Nanobody substitutions against Wphvirus Gp149

A tyrosine flanked by two aspartates stood out on the helical surface of Gp149, a Wphvirus protein, where a 116-residue nanobody was modelled. All structures and binding outcomes described here were computed, not measured. Numbering runs sequentially along each chain rather than by an antibody scheme.

Target sequence: MRYKARVAKHRRQHAKVAQLEYDNYMLKEELSITQDELYDALNALRLWYNADETSELTEAYEFTKSFMKKHGIYIITIPFKPKEGE

Starting nanobody: EVQLVESGGGQVETGGSLRLSCQASGSVSSINRMAWFRQRPGKEREFVATIFSRSGFITYGSSVKGRFTISRDNAKSTVYLQMNSLKPEDTAVYYCYAETQRSHSWGQGTQVTVSS

Structure prediction before any mutation:
């Protein structure tokens, strides 16, 4: 009787700990994904804001294409096109 | 402020390989990205490759994608450009570039010459 009650309580505490560990892992994963997306978006903005010559605009354009593809984001056609060695 | 020193340039035959290095010094912890640009004879400077310090996100120019690989050794504050399947059109001065939060720096350039 008392032995079975202590085993049951111990099992409930282990189940609670296991659930909390799972929840914590899932939250950390979700946070990591969000941080990566934010970091990439900020770098896209930095590239465009700081670009001063055609080669830097080309870099910004290629990064933006890759960033949108990586995060599954559709973009409206950008009127600027990189200079291709005319 | 950051100082950049390129090395590894030289002469190689068509189809050959070279590895460029760019070692950063100074305020290296403030570097946000490092990149390679090149200037071919008679042409404007063009984008080659970029790597972001925090995420490791890499982007290539269309003319080198699939042939060149940028990489970084964080312990040495060095980025590399592995250039494979080299063509005469890759003949250029290659410049290392670093951006920090508030400034940017250019290397002095290293000559790469690809002969037929």
């Amino acid at each position: 009787m008392r032995y079975k009650a202590r085993v049951a309580k111990h099992r409930r505490q282990h189940a609670k700990v296991a659930q909390l560990e799972y929840d914590n892992y899932m939250l950390k994963e979700e946070l990591s994904i969000t941080q990566d997306e934010l970091y990439d978006a900020l770098n896209a903005l930095r590239l465009w804001y700081n670009a001063d010559e055609t080669s830097e605009l080309t870099e910004a354009y290629e990064f933006t294409k890759s960033f949108m593809k990586k995060h599954g984001i559709y973009i409206i056609t950008i009127p600027f096109k990189p200079k291709e060695g005319e | 402020e950051v100082q950049l020193v390129e090395s590894g340039g030289g002469q190689v035959e068509t189809g050959g390989s070279l590895r460029l290095s760019c070692q950063a010094s100074g305020s290296v912890s403030s570097i946000n990205r490092m990149a390679w640009f090149r200037q071919r004879p008679g042409k404007e400077r063009e984008f080659v490759a970029t790597i972001f310090s925090r995420s490791g996100f890499i982007t290539y120019g269309s003319s080198v994608k699939g042939r060149f690989t940028i990489s970084r050794d964080n312990a040495k504050s060095t980025v590399y450009l592995q250039m494979n399947s080299l063509k005469p059109e890759d003949t250029a001065v290659y410049y290392c570039y670093a951006e920090t939060q508030r400034s940017h720096s250019w290397g002095q350039g290293t000559q790469v010459t690809v002969s037929s």

That tyrosine, the target's Tyr39, lay against the binder's Asn32 in CDR1 and Arg54 and Ser55 in CDR2. The binder's Phe52, Phe57 and Thr59 gathered around target Phe63, while its Arg33 and Thr50 met target Glu59. In CDR3, Glu99 formed a salt bridge with target Arg46. Each variant was built on the best design so far, called the reference, and compared with it.

1. Y97T produced a predicted gain. The binder's Tyr97, at the base of CDR3, had only grazed target Glu56, and threonine made no lasting contact. Removing a bulky ring may have let the binder settle more comfortably, though the contacts did not establish a cause. This variant became the reference.

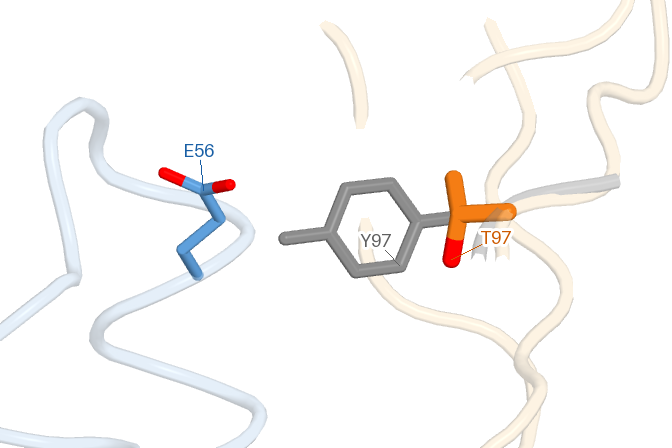
Y97T beside target Glu56, with the old side chain in gray, the new one in orange and target residues in blue. Only one of the repeated predictions is pictured each time, with dashes for its possible hydrogen bonds; the discussion ignores those that don't recur across predictions.

2. F52L/R54V brought a large predicted loss. In CDR2, Phe52 had rested against target Asn43, Leu47 and Phe63, and Arg54 against target Tyr39. The variant could not be placed with confidence, so its contacts were unknown. Both side chains became smaller and a positive charge disappeared, leaving the cause unresolved. The reference stood.

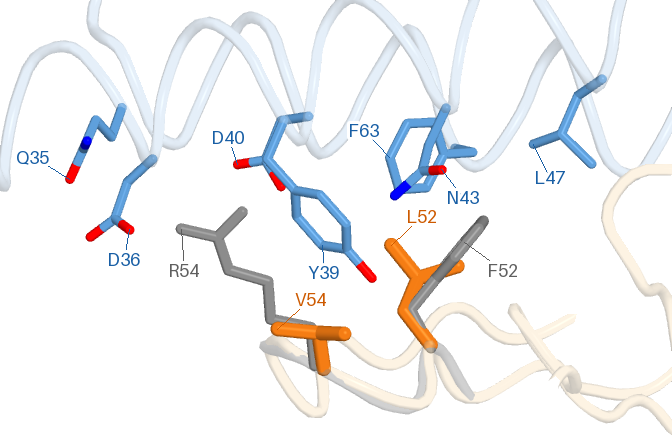
F52L/R54V laid onto the reference pose, near target Tyr39, Asn43, Leu47 and Phe63.

3. R33K/E99N left predicted binding about level. Lysine preserved the salt bridge from the binder's Arg33 to target Glu59, although not the packing against target Leu47. The binder's Glu99 by now only brushed target Arg46 and Asn50, and asparagine held neither. The binder's His104 gained a hydrogen bond to target Glu56. Either basic residue could apparently serve at position 33, but the pair was not kept.

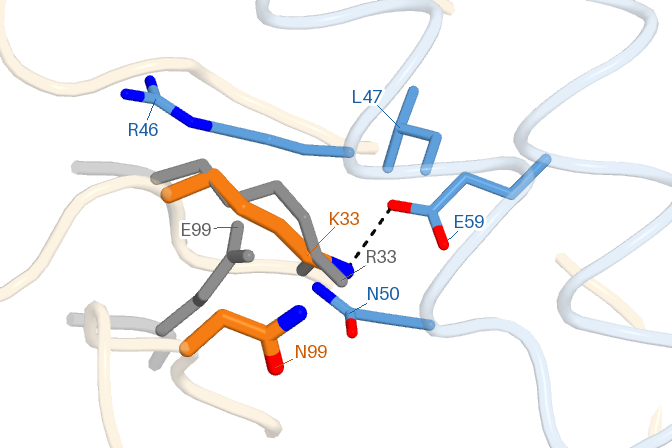
R33K/E99N with target Arg46, Leu47, Asn50 and Glu59.

4. With F52H/R54I, the predicted loss was large, and no reliable pose emerged. Histidine put a more polar ring where the binder's Phe52 had met target Asn43, Leu47 and Phe63. Isoleucine replaced the long, charged Arg54 that had lain along target Tyr39. Either substitution could have been responsible, and both were discarded.

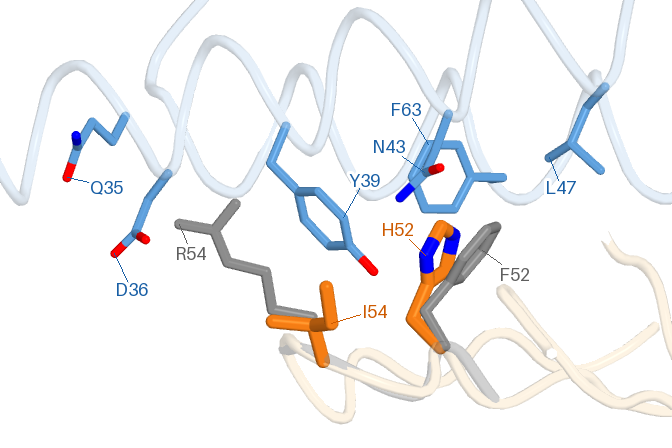
F52H/R54I superimposed on the reference pose, with target Tyr39, Asn43, Leu47 and Phe63.

5. E99D/R102S made no appreciable predicted difference. In CDR3, the shorter aspartate gave up the faint contacts of Glu99 with target Arg46 and Asn50, while position 102 had no steady partner before or after. The binder's His104 again found target Glu56, and its Arg33 lost the packing on target Leu47. Neither original CDR3 side chain seemed to be contributing much. The reference was unchanged.

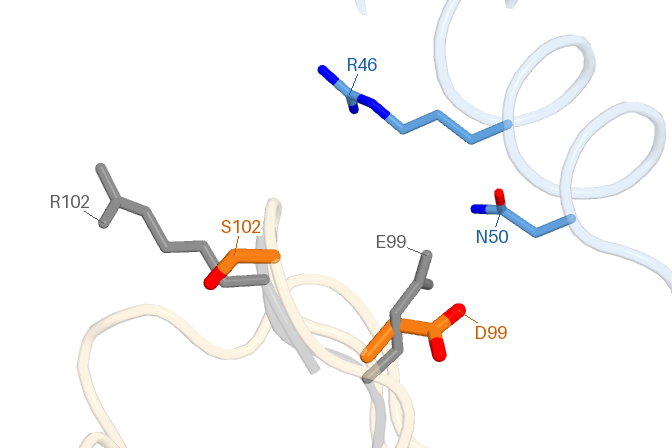
E99D/R102S with target Arg46 and Asn50.

6. V28T/S55T gave a predicted gain. The binder's Ser55 in CDR2 had scarcely reached target Asp40, whereas threonine hydrogen-bonded to it and packed against target Asp36 and Tyr39. Nearby, the binder's Phe52 gained contact with Tyr39 and its Arg54 formed a salt bridge with Asp36. Threonine keeps a hydroxyl and adds a methyl group, which plausibly suited this mix of acidic and aromatic neighbours. Position 28 in CDR1 made no steady contact either way, so S55T was the likelier contributor, though it was not tested alone. Both were carried forward.

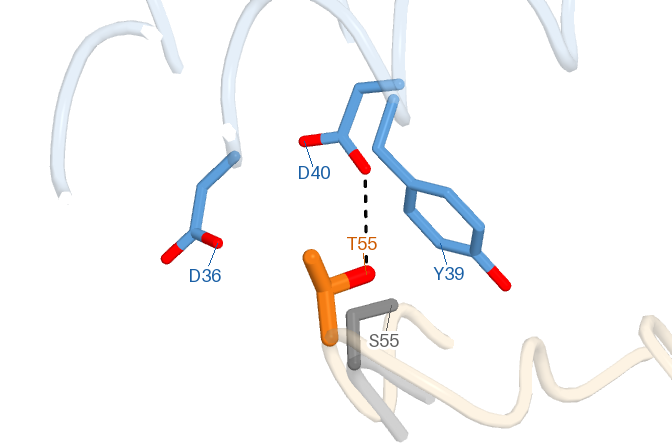
S55T with target Asp36, Tyr39 and Asp40.

7. R33Y/F52L resulted in a large predicted loss and was dropped. The binder's Arg33 had paired with target Glu59 and leaned on target Leu47, and a neutral tyrosine could not reproduce that salt bridge. Leucine also replaced the binder's ring amid target Tyr39, Asn43, Leu47 and Phe63. With no dependable pose, the two effects could not be separated.

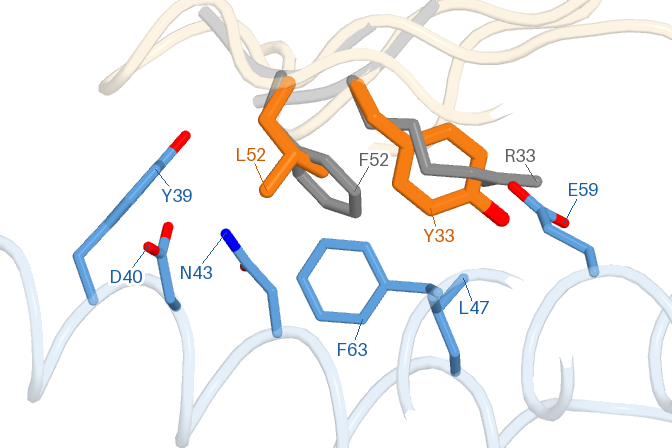
R33Y/F52L overlaid on the reference pose, with target Tyr39, Leu47, Glu59 and Phe63.

8. For R33G/T59V, the outcome was a large predicted loss. Glycine removed the whole CDR1 side chain that had reached target Leu47 and Glu59. Valine kept the shape of the binder's Thr59, which had packed on target Glu62 and Phe63, but lacked its hydroxyl. The missing salt bridge was a plausible cause, although the binding mode was too uncertain to tell. Neither substitution was retained.

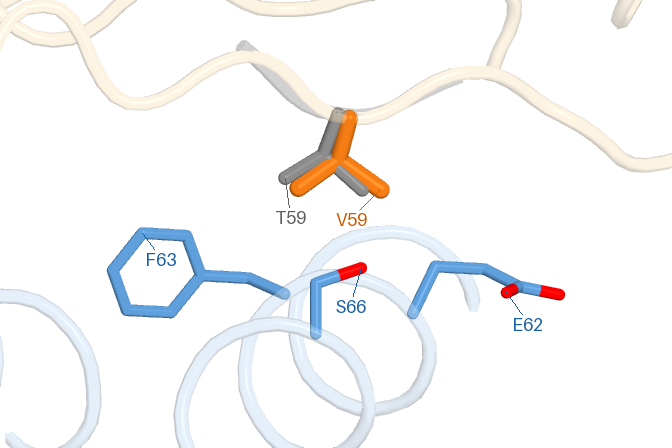
T59V laid onto the reference pose, beside target Glu62, Phe63 and Ser66.

9. R33Y/S53T led to a large predicted loss, with no trustworthy pose, and was set aside. The binder's Ser53 had hydrogen-bonded to target Tyr39 through its backbone, something threonine could in principle also do. Suspicion therefore fell more on the lost charge opposite target Glu59. Lysine had been tolerated at binder position 33 while tyrosine and glycine accompanied losses, although each came with another substitution.

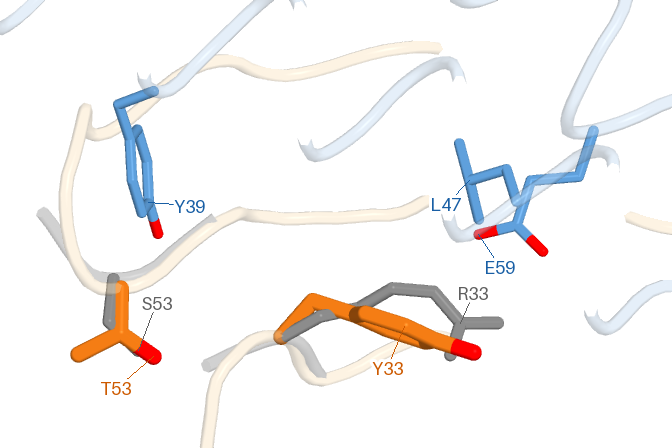
R33Y/S53T placed on the reference pose, with target Tyr39, Leu47 and Glu59.

10. N32S/F52R incurred a large predicted loss. The binder's Asn32 had packed on target Tyr39 and hydrogen-bonded to both it and target Asn43, a reach that serine might not match. Arginine at binder position 52 brought a charge toward target Leu47 and Phe63, where burying it would probably be costly. No convincing pose was available to test either idea, and the reference remained.

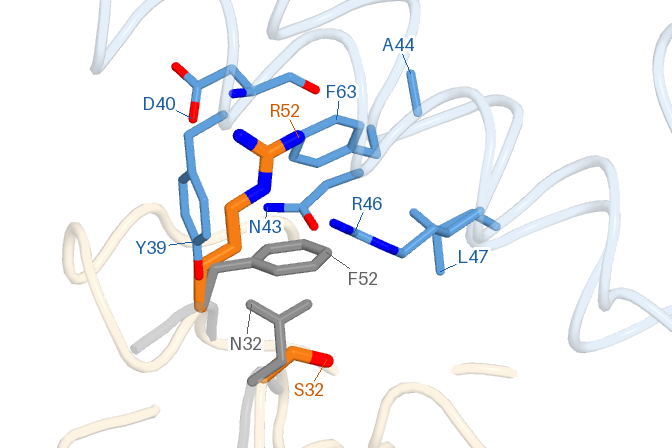
N32S/F52R superimposed on the reference pose, near target Tyr39, Asn43, Leu47 and Phe63.

11. T50N caused a large predicted loss on its own. The binder's Thr50 in CDR2 had both packed against target Glu59 and hydrogen-bonded to it. Asparagine can also donate a hydrogen bond, but its amide sits farther out and it lacks the methyl branch. The variant had no well-defined pose, suggesting that this spot depended on shape as well as polarity. Thr50 stayed.

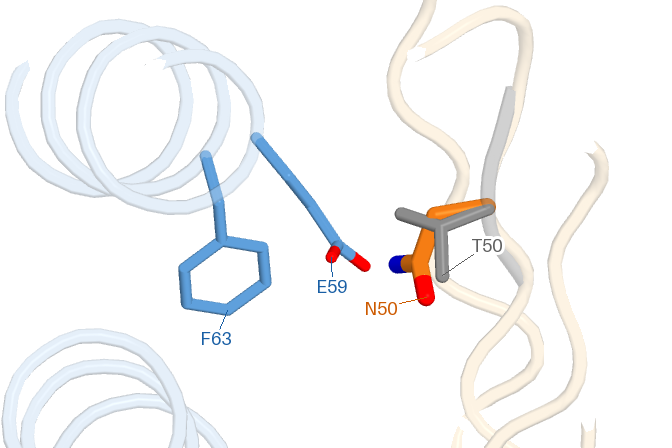
T50N overlaid on the reference pose, beside target Glu59 and Phe63.

12. R54E came with a large predicted loss. The binder's Arg54 had lain against target Gln35 and Tyr39, with a backbone hydrogen bond to Tyr39 and a salt bridge to target Asp36. Glutamate reversed the charge next to that aspartate, and the binder no longer had a credible placement. Repulsion was a likely factor. The earlier losses involving valine and isoleucine here hinted that the arginine itself was also valuable, and it was retained.

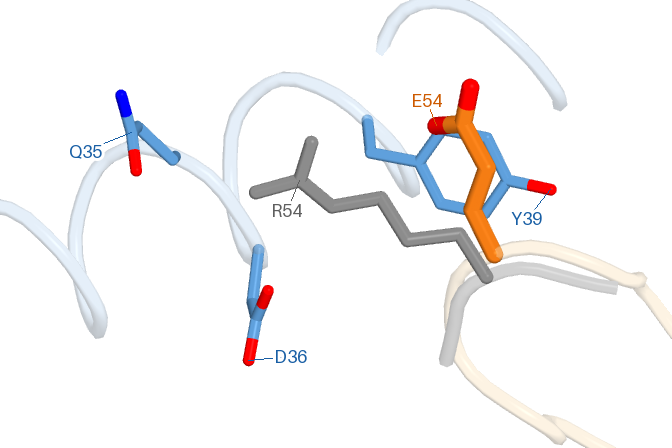
R54E laid onto the reference pose, with target Gln35, Asp36 and Tyr39.

13. A35Y yielded a large predicted loss and was not adopted. The binder's Ala35, at the end of CDR1, had made only glancing contact with target Glu59. A tyrosine there may have crowded that glutamate or the binder residues holding it, though the pose was too uncertain to show this. A lightly contacting residue did not necessarily have spare room around it.

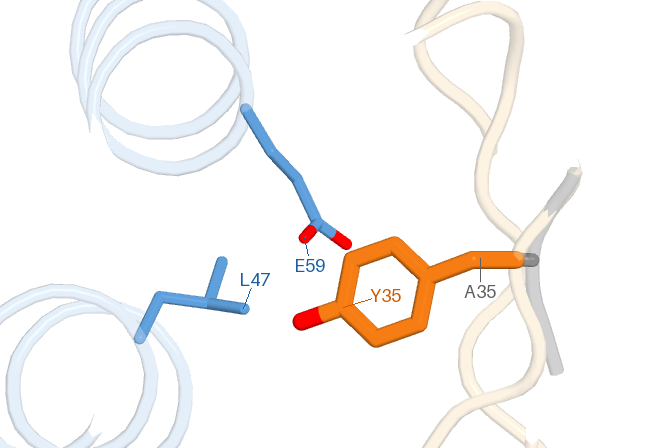
A35Y placed on the reference pose, near target Leu47 and Glu59.

14. F52V/E99L delivered a predicted gain. Valine at binder position 52 still packed against target Tyr39, Asn43 and Phe63, giving up only Leu47. The binder's Glu99 had just skimmed target Asn50, while leucine packed on both it and target Arg46, probably helped by the arginine's nonpolar stem. Elsewhere on the binder, Asn32 gained packing on Arg46, Thr55 gained packing on target Asp40, and His104 hydrogen-bonded to target Glu56. Asn32 lost its hydrogen bond to Asn43, and Arg54 its backbone bond to Tyr39. Position 52 evidently did not require a ring, but neither substitution could be credited alone. The pair entered the reference.

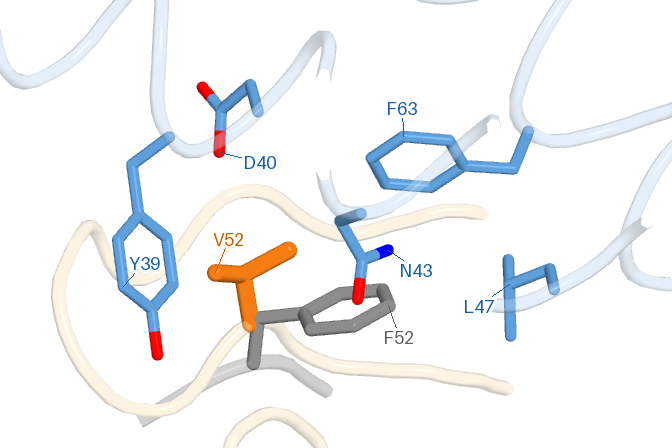
F52V among target Tyr39, Asp40, Asn43, Leu47 and Phe63.

15. T59N/L99H registered a large predicted loss. The binder's Thr59 had packed against target Glu62 and Phe63, and its Leu99 against target Arg46 and Asn50. Both replacements were more polar and differently shaped, which may have spoiled either patch. No firm pose distinguished between them, and the reference was kept.

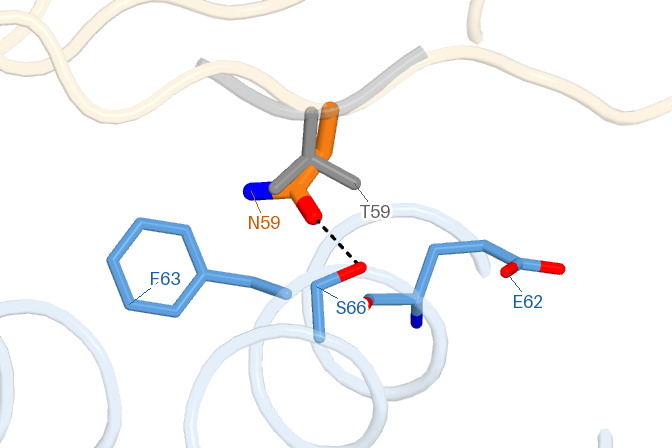
T59N with target Glu62, Phe63 and Ser66.

16. From T50K/R54S came a large predicted loss, without a reliable pose. Lysine offered a charge complementary to target Glu59, but was much longer than the binder's Thr50, which had fitted against it. Serine could replace neither the salt bridge from the binder's Arg54 to target Asp36 nor, probably, its packing on target Tyr39. Both positions had proved sensitive individually, so either could account for the result. The pair was discarded.

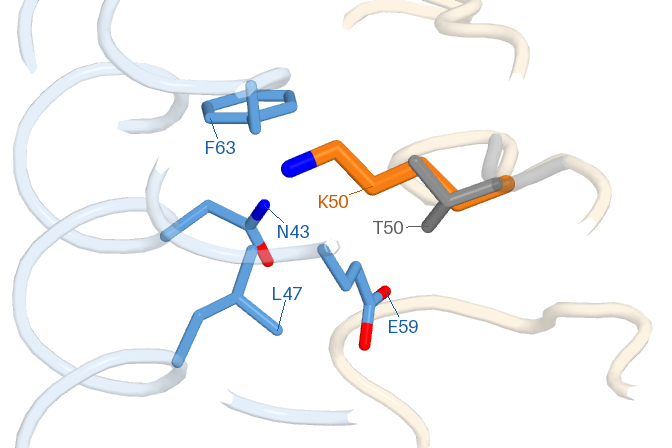
T50K superimposed on the reference pose, with target Asn43, Leu47, Glu59 and Phe63.

17. N32T was essentially neutral for predicted binding. Threonine in CDR1 kept the packing against target Arg46 but lost the asparagine's hydrogen bond to target Tyr39. That bond therefore appeared dispensable in this reference, which retained Asn32.

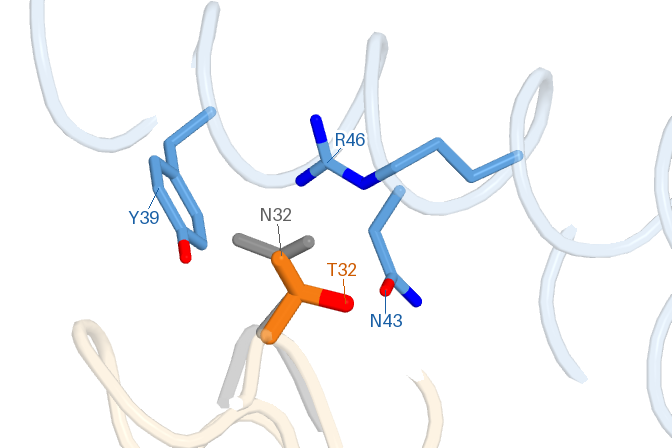
N32T with target Tyr39, Asn43 and Arg46.

18. T55D/L99Y showed a large predicted loss and was not carried forward. The binder's Thr55 had packed on target Asp36, Tyr39 and Asp40 and hydrogen-bonded to Asp40, so aspartate placed a negative charge beside two others. Tyrosine also added bulk where the binder's Leu99 had met target Arg46 and Asn50. Repulsion was an appealing explanation, but with two substitutions and an uncertain pose it remained an inference.

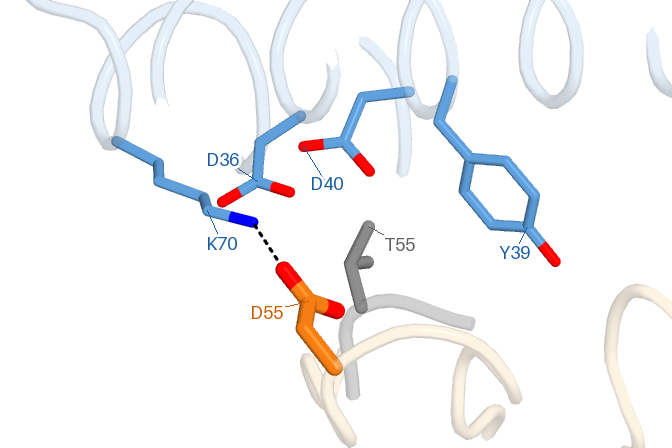
T55D with target Asp36, Tyr39, Asp40 and Lys70.

The best design overall was variant 14, carrying V28T/F52V/S55T/Y97T/E99L. It showed a large predicted gain over the starting nanobody, and its modelled interface was moderately confident.

Final nanobody: EVQLVESGGGQVETGGSLRLSCQASGSTSSINRMAWFRQRPGKEREFVATIVSRTGFITYGSSVKGRFTISRDNAKSTVYLQMNSLKPEDTAVYYCTALTQRSHSWGQGTQVTVSS

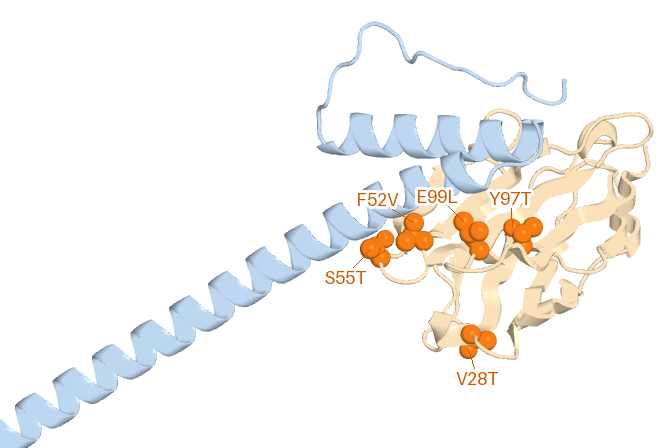
The final complex, with the target in pale blue, the binder in pale orange and side chains that differ from the start as orange spheres.

The predictions favored a binder that covered target Tyr39 and Phe63 while complementing the acids around them. Near target Asp36, Tyr39 and Asp40, that meant arginine at binder position 54 and threonine at 55. Target Glu59 was best served by a basic residue at binder position 33, threonine at 50 and a small residue at 35. Valine or phenylalanine at binder position 52 and threonine at 59 packed on target Phe63, while leucine at 99 covered target Arg46 and Asn50. Threonine was preferred to tyrosine at binder position 97, and position 32 accepted asparagine or threonine.

Several binder contacts persisted without being tested. Phe57 lay against target Phe63, Phe67 and Lys70. In the framework, Phe37 and Phe47 covered the target helix from Ser55 to Glu62, and Arg45 paired with target Glu53.

The clearest things to avoid, each a predicted loss in isolation, were glutamate at binder position 54, asparagine at 50 and tyrosine at 35. Paired substitutions also argued, less firmly, against removing the charge at 33, putting an acid at 55, replacing Thr59, using leucine, histidine or arginine at 52, or placing a ring at 99.